Engineer: The surface our antibody Fv covers combines acidic helices, a hydrophobic strand and a loop bearing aromatic side chains. It belongs to a Zn-dependent protease with an MMP-like domain.

Target: MPVRMSDDDFDGLVSDALDTIPAELTDAIDNVVILVEAHNPEAPDILGLYHGVALTSRDHDYGGFLPDTITIYREPILAMCHSREQVVHEVAVTVIHEIAHHFGIDDAWLHANGWG

Starting Fv: VH: QVQLQQSGPRLVRPSQTLSLTCAISGDSIRNGIKAWSWIRQSPSRGLEWLGRTQRTLKWQNDYAVSVKSRITVNPDTSRNQFTLQLNSVTPEDTALYYCARIDYFLDEVPSVVLHYWGQGTLVTVSS VL: QSALTQPASVSGSPGQSITISCTGTSSDIGRYNYVNWYQQHPDKAPKVLLYEVSKRPSGVSSRFSGSKSGNTASLTISGLQAEDQADYHCSSGNKDKKYVFGGGTKLTVL

Here is the predicted structure of the unmutated complex.
Amino acid sequence: MPVRMSDDDFDGLVSDALDTIPAELTDAIDNVVILVEAHNPEAPDILGLYHGVALTSRDHDYGGFLPDTITIYREPILAMCHSREQVVHEVAVTVIHEIAHHFGIDDAWLHANGWG
Amino acid sequence: QVQLQQSGPRLVRPSQTLSLTCAISGDSIRNGIKAWSWIRQSPSRGLEWLGRTQRTLKWQNDYAVSVKSRITVNPDTSRNQFTLQLNSVTPEDTALYYCARIDYFLDEVPSVVLHYWGQGTLVTVSS
Amino acid sequence: QSALTQPASVSGSPGQSITISCTGTSSDIGRYNYVNWYQQHPDKAPKVLLYEVSKRPSGVSSRFSGSKSGNTASLTISGLQAEDQADYHCSSGNKDKKYVFGGGTKLTVL
């Protein structure tokens, strides 16, 4: 049975999930904030999406003060989860996979560190 | 309704540390889609952004080059507030200090808006 | 020196239109649309007036409009009113993760 919770409760679990991400990843990441939205209207089943310029393909003057974003989509995550602990885990996995896509971190590293 | 309430001493002696606090009501400092900033204003320099703290994947700080060697902005999640510390002050640091929330979205449009401001604290650096 | 250049003062009569300029570099203004305008009355904190060059927050009069051409952003106030007498500040986020302000413009309503 899919878990239900308030938007404020979900936001709290997102914060908890960020605390579980290994420091070697979070220390390598600069100026990336988390957004929460209900779903992506163009792809309603995706769990997350990174917006920004990948560091491995950065152009010279991409912006400045405005951070890159990782959007976490609440509805599809809740639909696949059966507990609050599963929500925390799934959000962390989603964030890490979006980071890996942006930085070009391969799947072998993710597997070796329990995020595969 | 979001409100930012400042507190701290208004007179600081040269070479000491200027410390101010900004208490947040109507919002949570842990909100990851916002940042928490200090700005100061003086007749000679106008408005000057000093720095921000934000919850990215961790707590991350960015500071203006002019004060980078002397400034610290710290979140205090247990008290829902953030602080400014500016070390080794001189009379050039005399200014009206503001805290403000940076909104990265306003009306669902990406932006960098100082949307809510504290009431301001005039800090004089003098013997 | 402010990173963004504004005239120190402008003036106008009630009912007229005035324009305040804000000039920076390609990386401050020209390439990106992160220019904001703030209105500040005496003894008050600044208040956002326009964001992303030309967008108005809820509650801001349509008398305030914004535009950008090249490296110069402009704030236009139409139908000038006595209550518009204030300081006006432009700002932008630039490429070095810094937030910068213009020097400010004092508007006097004659």

Analyst: All structures and outcomes here come from computation, not measurement. Numbering is sequential along each chain. HC and LC mark the antibody's heavy and light chains, and unprefixed residues are the target's. Initially, CDR-H2 meets D19 and the stretch from T26 to I34, while CDR-H3 and the light chain surround the loop from D61 to P67.

Engineer: What does HC I33L + HC Q60K do?

Analyst: It is expected to help and becomes the reference. In CDR-H1, leucine rests against L35 as isoleucine did. In CDR-H2, glutamine's hydrogen bonds to D30 and the N31 backbone give way to lysine lying against D30. Charge complementarity may contribute, but neither change is isolated.

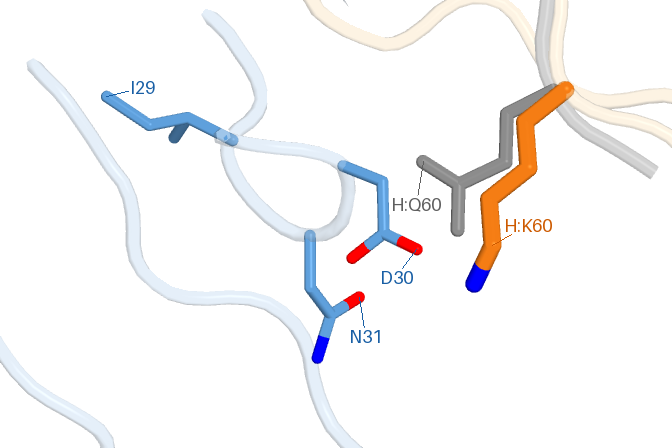
HC Q60K is shown with the old side chain gray, the new one orange, and target I29, D30 and N31 blue. These views use one predicted model apiece and draw its polar contacts as dashes; the text counts only contacts that most of the models share.

Engineer: How about HC K58H + LC N94F?

Analyst: Predicted affinity is far lower, so the reference stays. The CDR-H2 lysine touches T26 and forms a salt bridge with D27, while the CDR-L3 asparagine only grazes F65. The variant cannot be placed reliably, leaving lost charge or added bulk as possible causes.

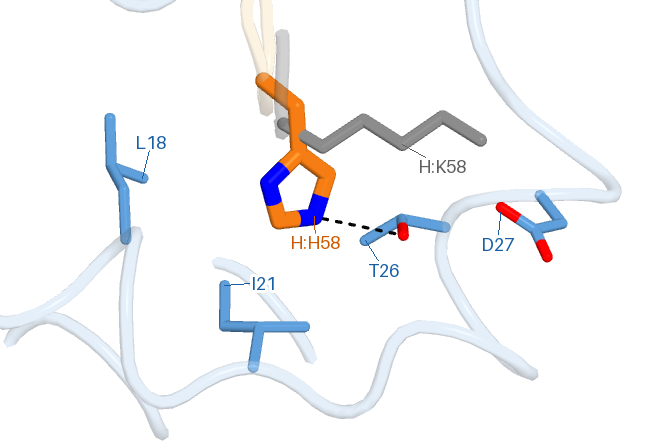
HC K58H appears near target T26 and D27.

Engineer: And HC K60Q + HC D107S?

Analyst: The calculation strongly disfavors the pair, and it is dropped. Restored glutamine bonds to the N31 backbone instead of lying against D30, the antibody shifts, and HC K58 loses its bridge to D27. Neither residue at HC 107, in CDR-H3, makes steady contact. That suggests the missing lysine matters, though an indirect CDR-H3 effect remains possible.

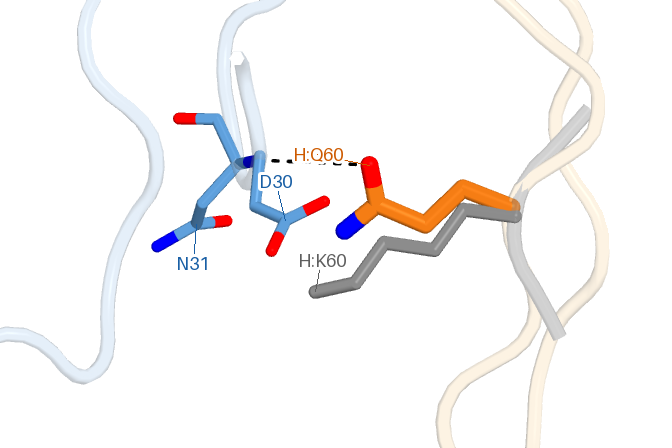
HC K60Q is drawn with target D30 and N31.

Engineer: What follows from HC E108P + LC Y34G?

Analyst: A large negative predicted effect, so neither is kept. The CDR-H3 glutamate has no steady partner, but the CDR-L1 tyrosine contacts Y62 and F65 and hydrogen-bonds to the Y62 backbone. No dependable complex emerges. Removing the ring could cost packing, and either proline or glycine could alter loop shape.

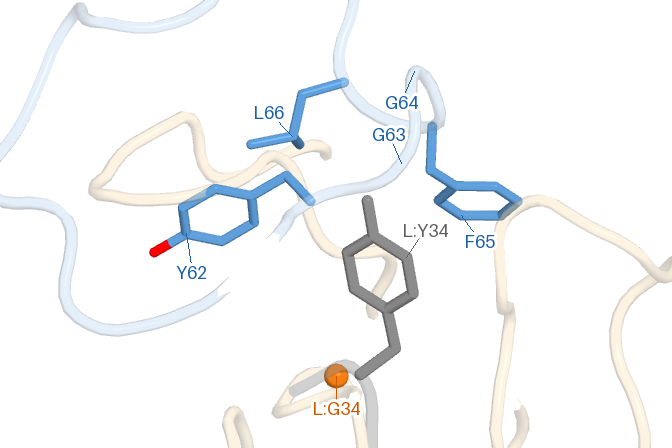
LC Y34G is overlaid on the earlier pose beside target Y62 through L66.

Engineer: Take HC R55Y + LC K97R.

Analyst: That is expected to hurt, and the reference holds. The CDR-H2 arginine pairs with D19, touches L18 and bonds to the S15 backbone, whereas tyrosine merely brushes S15 and D19. The new CDR-L3 arginine retains the F65 contact and, like HC K60, gains a salt bridge to D30, apparently without compensating.

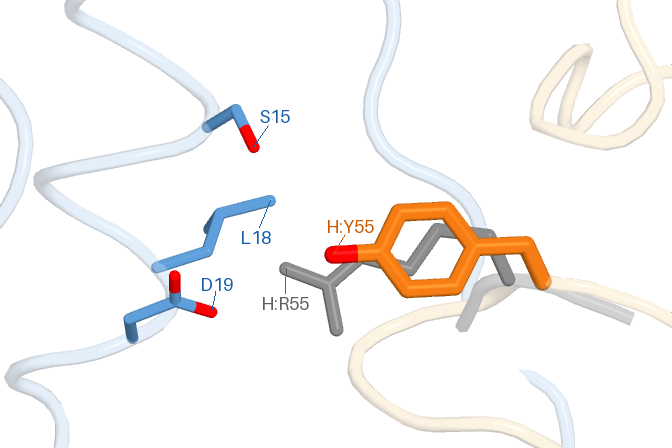
HC R55Y is shown with target S15, L18 and D19.

Engineer: What about LC R31E alone?

Analyst: Predicted affinity is about unchanged, and the change is not adopted. This CDR-L1 position loses its salt bridge to D61, while LC E52 gains one with target R58. Either the original bridge contributes little or the new one offsets its loss.

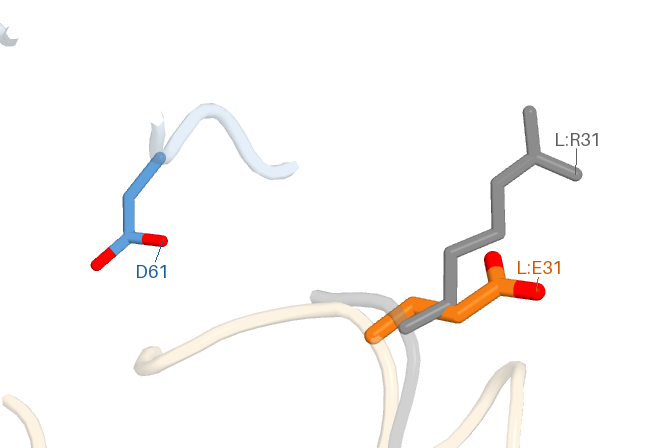
LC R31E appears beside target D61.

Engineer: And HC K58E?

Analyst: It is expected to hurt badly and is discarded. A negative charge replaces the lysine that pairs with D27 and touches T26, and the antibody's placement becomes uncertain. Repulsion from D27 is a reasonable inference, and this single change shows that the position itself matters to the prediction.

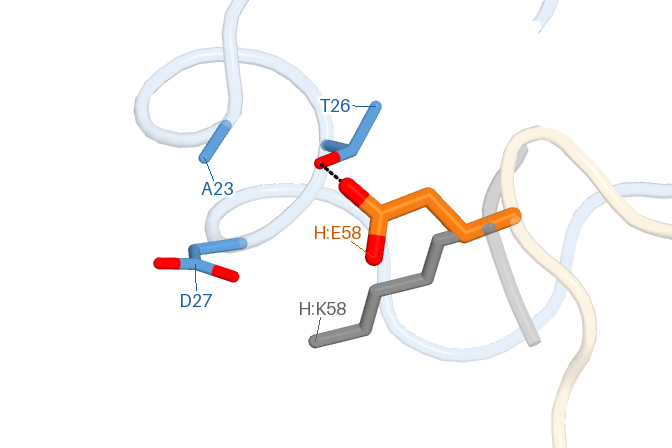
HC K58E is drawn with target A23, T26 and D27.

Engineer: How does HC R55W + LC K97F fare?

Analyst: Predicted affinity falls sharply, leaving the reference in place. Aromatics replace the arginine spanning S15, L18 and D19 and the lysine against F65. Losing positive charges beside an acidic target could explain it, but there is no trustworthy structure to check.

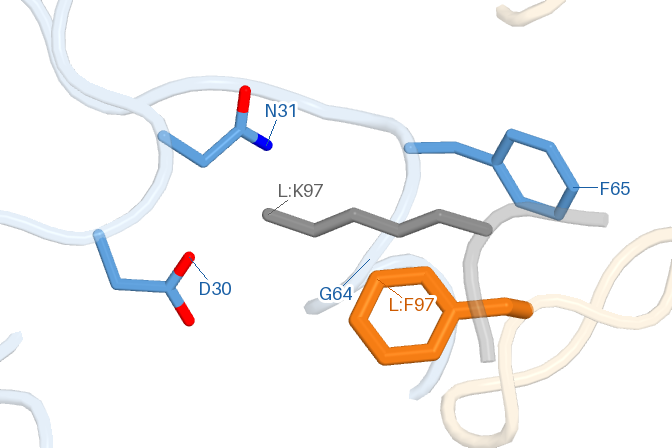
LC K97F appears with target D30, N31, G64 and F65.

Engineer: What happens with HC L33D + LC Y34A?

Analyst: The predicted effect is negative, so both are left behind. Aspartate scarcely reaches L35, where leucine sits snugly, and alanine loses tyrosine's contacts with Y62 and F65. HC L57 also loses its packing and backbone bond with V32. Either change could be responsible.

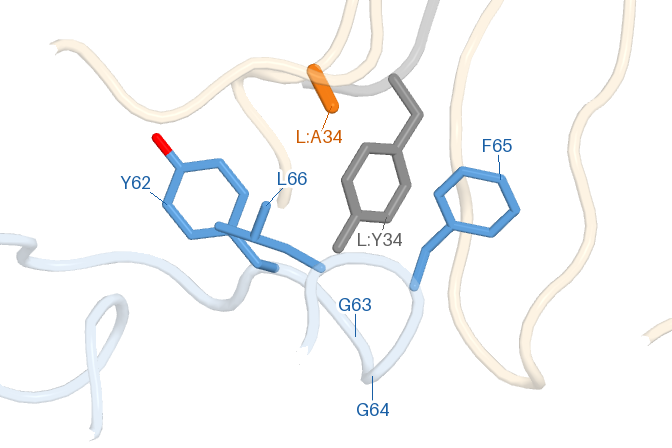
LC Y34A is shown beside target Y62 through L66.

Engineer: What does a round with HC N31L give?

Analyst: Higher predicted affinity and a new reference. The CDR-H1 asparagine has no steady contact, whereas leucine settles against D11 and V14 on a helix. Nearby, HC R30 engages D8 and G12, and HC G32 gains a backbone hydrogen bond with I34. The nonpolar side chain plausibly anchors this loop.

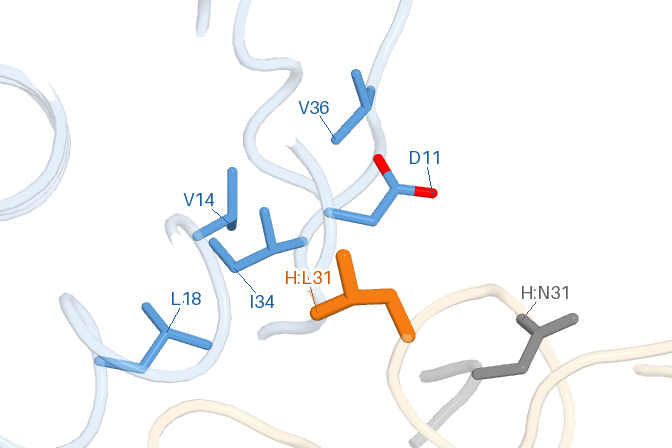
HC N31L is drawn among target D11, V14, L18, I34 and V36.

Engineer: How about HC G32P + LC Y34A?

Analyst: It is heavily disfavored by the calculation and not retained. In the reference, the glycine bonds to the I34 backbone and the tyrosine touches F65. Proline restricts the backbone and lacks an amide hydrogen, while alanine removes the ring. Without a reliable bound arrangement, both explanations remain tentative.

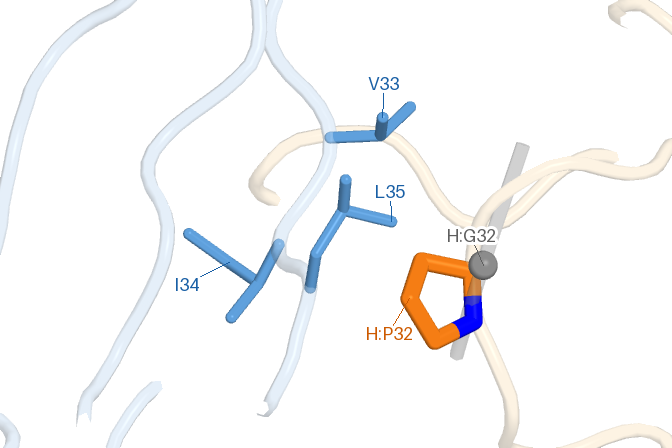
HC G32P is overlaid on the earlier pose near target V33, I34 and L35.

Engineer: And HC L33N?

Analyst: The predicted effect is neutral, so leucine stays. It contacts V33, L35, P67 and T69, of which asparagine keeps V33 and L35. Gains elsewhere, including HC Q54 against V33, may balance the loss.

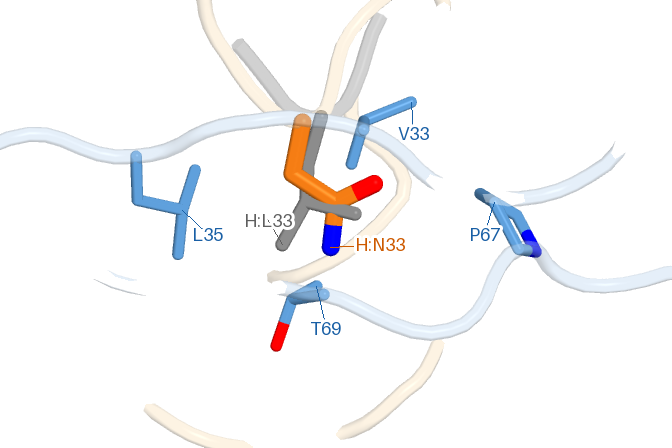
HC L33N appears with target V33, L35, P67 and T69.

Engineer: What about HC L33M?

Analyst: Predicted affinity hardly moves, and the reference stands. Methionine reaches the same residues as leucine, consistent with one hydrophobic side chain standing in for another.

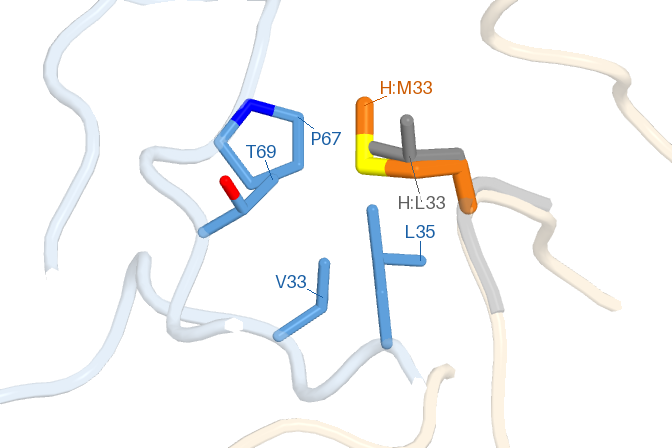
HC L33M is shown against target V33, L35, P67 and T69.

Engineer: What comes of HC T56Q + LC G93I?

Analyst: The calculation favors it, and both changes carry forward. In CDR-H2, threonine's contact with D30 gives way to glutamine lying against N31 and bonding to its backbone. In CDR-L3, isoleucine presses against F65, which glycine only skims. Either gain might outweigh the contacts lost elsewhere with S15, T26 and V33.

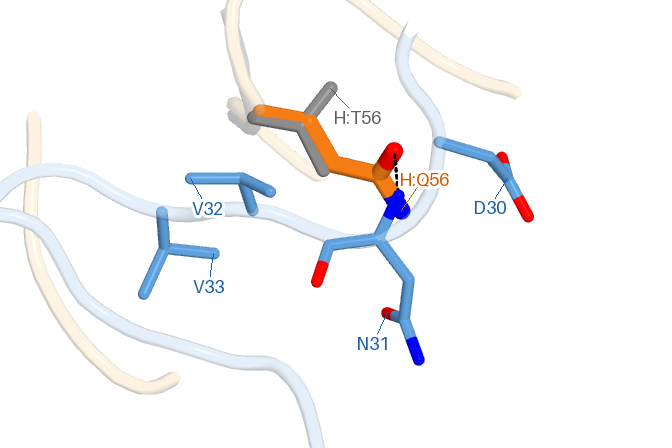
HC T56Q is drawn beside target D30 through V33.

Engineer: And HC Q56M + HC K58N?

Analyst: Predicted affinity is lower, so the pair is set aside. Methionine spreads over N31, V32, V33 and P67 but gives up glutamine's hydrogen bond. Asparagine replaces the D27 salt bridge with hydrogen bonds to T26 and D27, and HC G32 loses its bond to I34. Broader packing apparently cannot cover these losses.

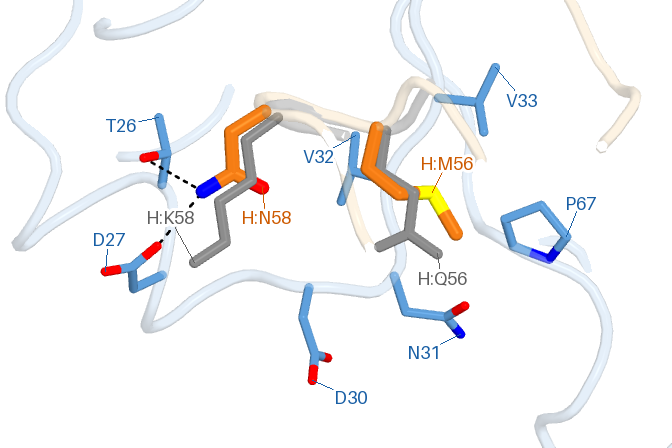
HC Q56M + HC K58N appears with target T26, D27, N31, V32, V33 and P67.

Engineer: Which design comes out best overall?

Analyst: The one carrying HC N31L + HC I33L + HC T56Q + HC Q60K + LC G93I. Its predicted affinity is far higher than the starting design's, and its interface is confidently modelled.

Final Fv: VH: QVQLQQSGPRLVRPSQTLSLTCAISGDSIRLGLKAWSWIRQSPSRGLEWLGRTQRQLKWKNDYAVSVKSRITVNPDTSRNQFTLQLNSVTPEDTALYYCARIDYFLDEVPSVVLHYWGQGTLVTVSS VL: QSALTQPASVSGSPGQSITISCTGTSSDIGRYNYVNWYQQHPDKAPKVLLYEVSKRPSGVSSRFSGSKSGNTASLTISGLQAEDQADYHCSSINKDKKYVFGGGTKLTVL

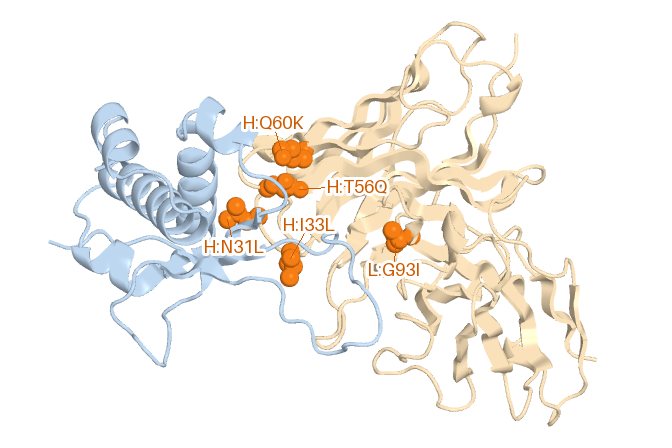
The whole complex shows the target pale blue, the binder pale orange, and side chains differing from the start as orange spheres.

Engineer: So what does this target want from a binder?

Analyst: The predictions favor a positively charged CDR-H2, with HC R55 facing D19, HC K58 facing D27 and HC K60 facing D30. Among these, only HC 58 is tested alone. Between the charges, HC L57, never varied, nestles against I29, V32, I34 and I99, while HC Q56 offers a hydrogen bond to the N31 backbone.

In CDR-H1, they favor hydrophobic HC L31 against the helix, the clearest individual gain, beside HC G32 bonding to the strand. Around Y62 and F65, the favored design supplies aromatic and nonpolar side chains, including HC Y104, LC Y34 and LC I93, though their separate contributions are unresolved.

HC 33 tolerates methionine or asparagine, and LC 31 tolerates charge reversal. The predictions argue against an acid at HC 58 and, less directly through paired changes, against neutral residues at HC 58 or HC 60, aromatics at HC 55, proline at HC 32 and trimming LC Y34 to a small side chain.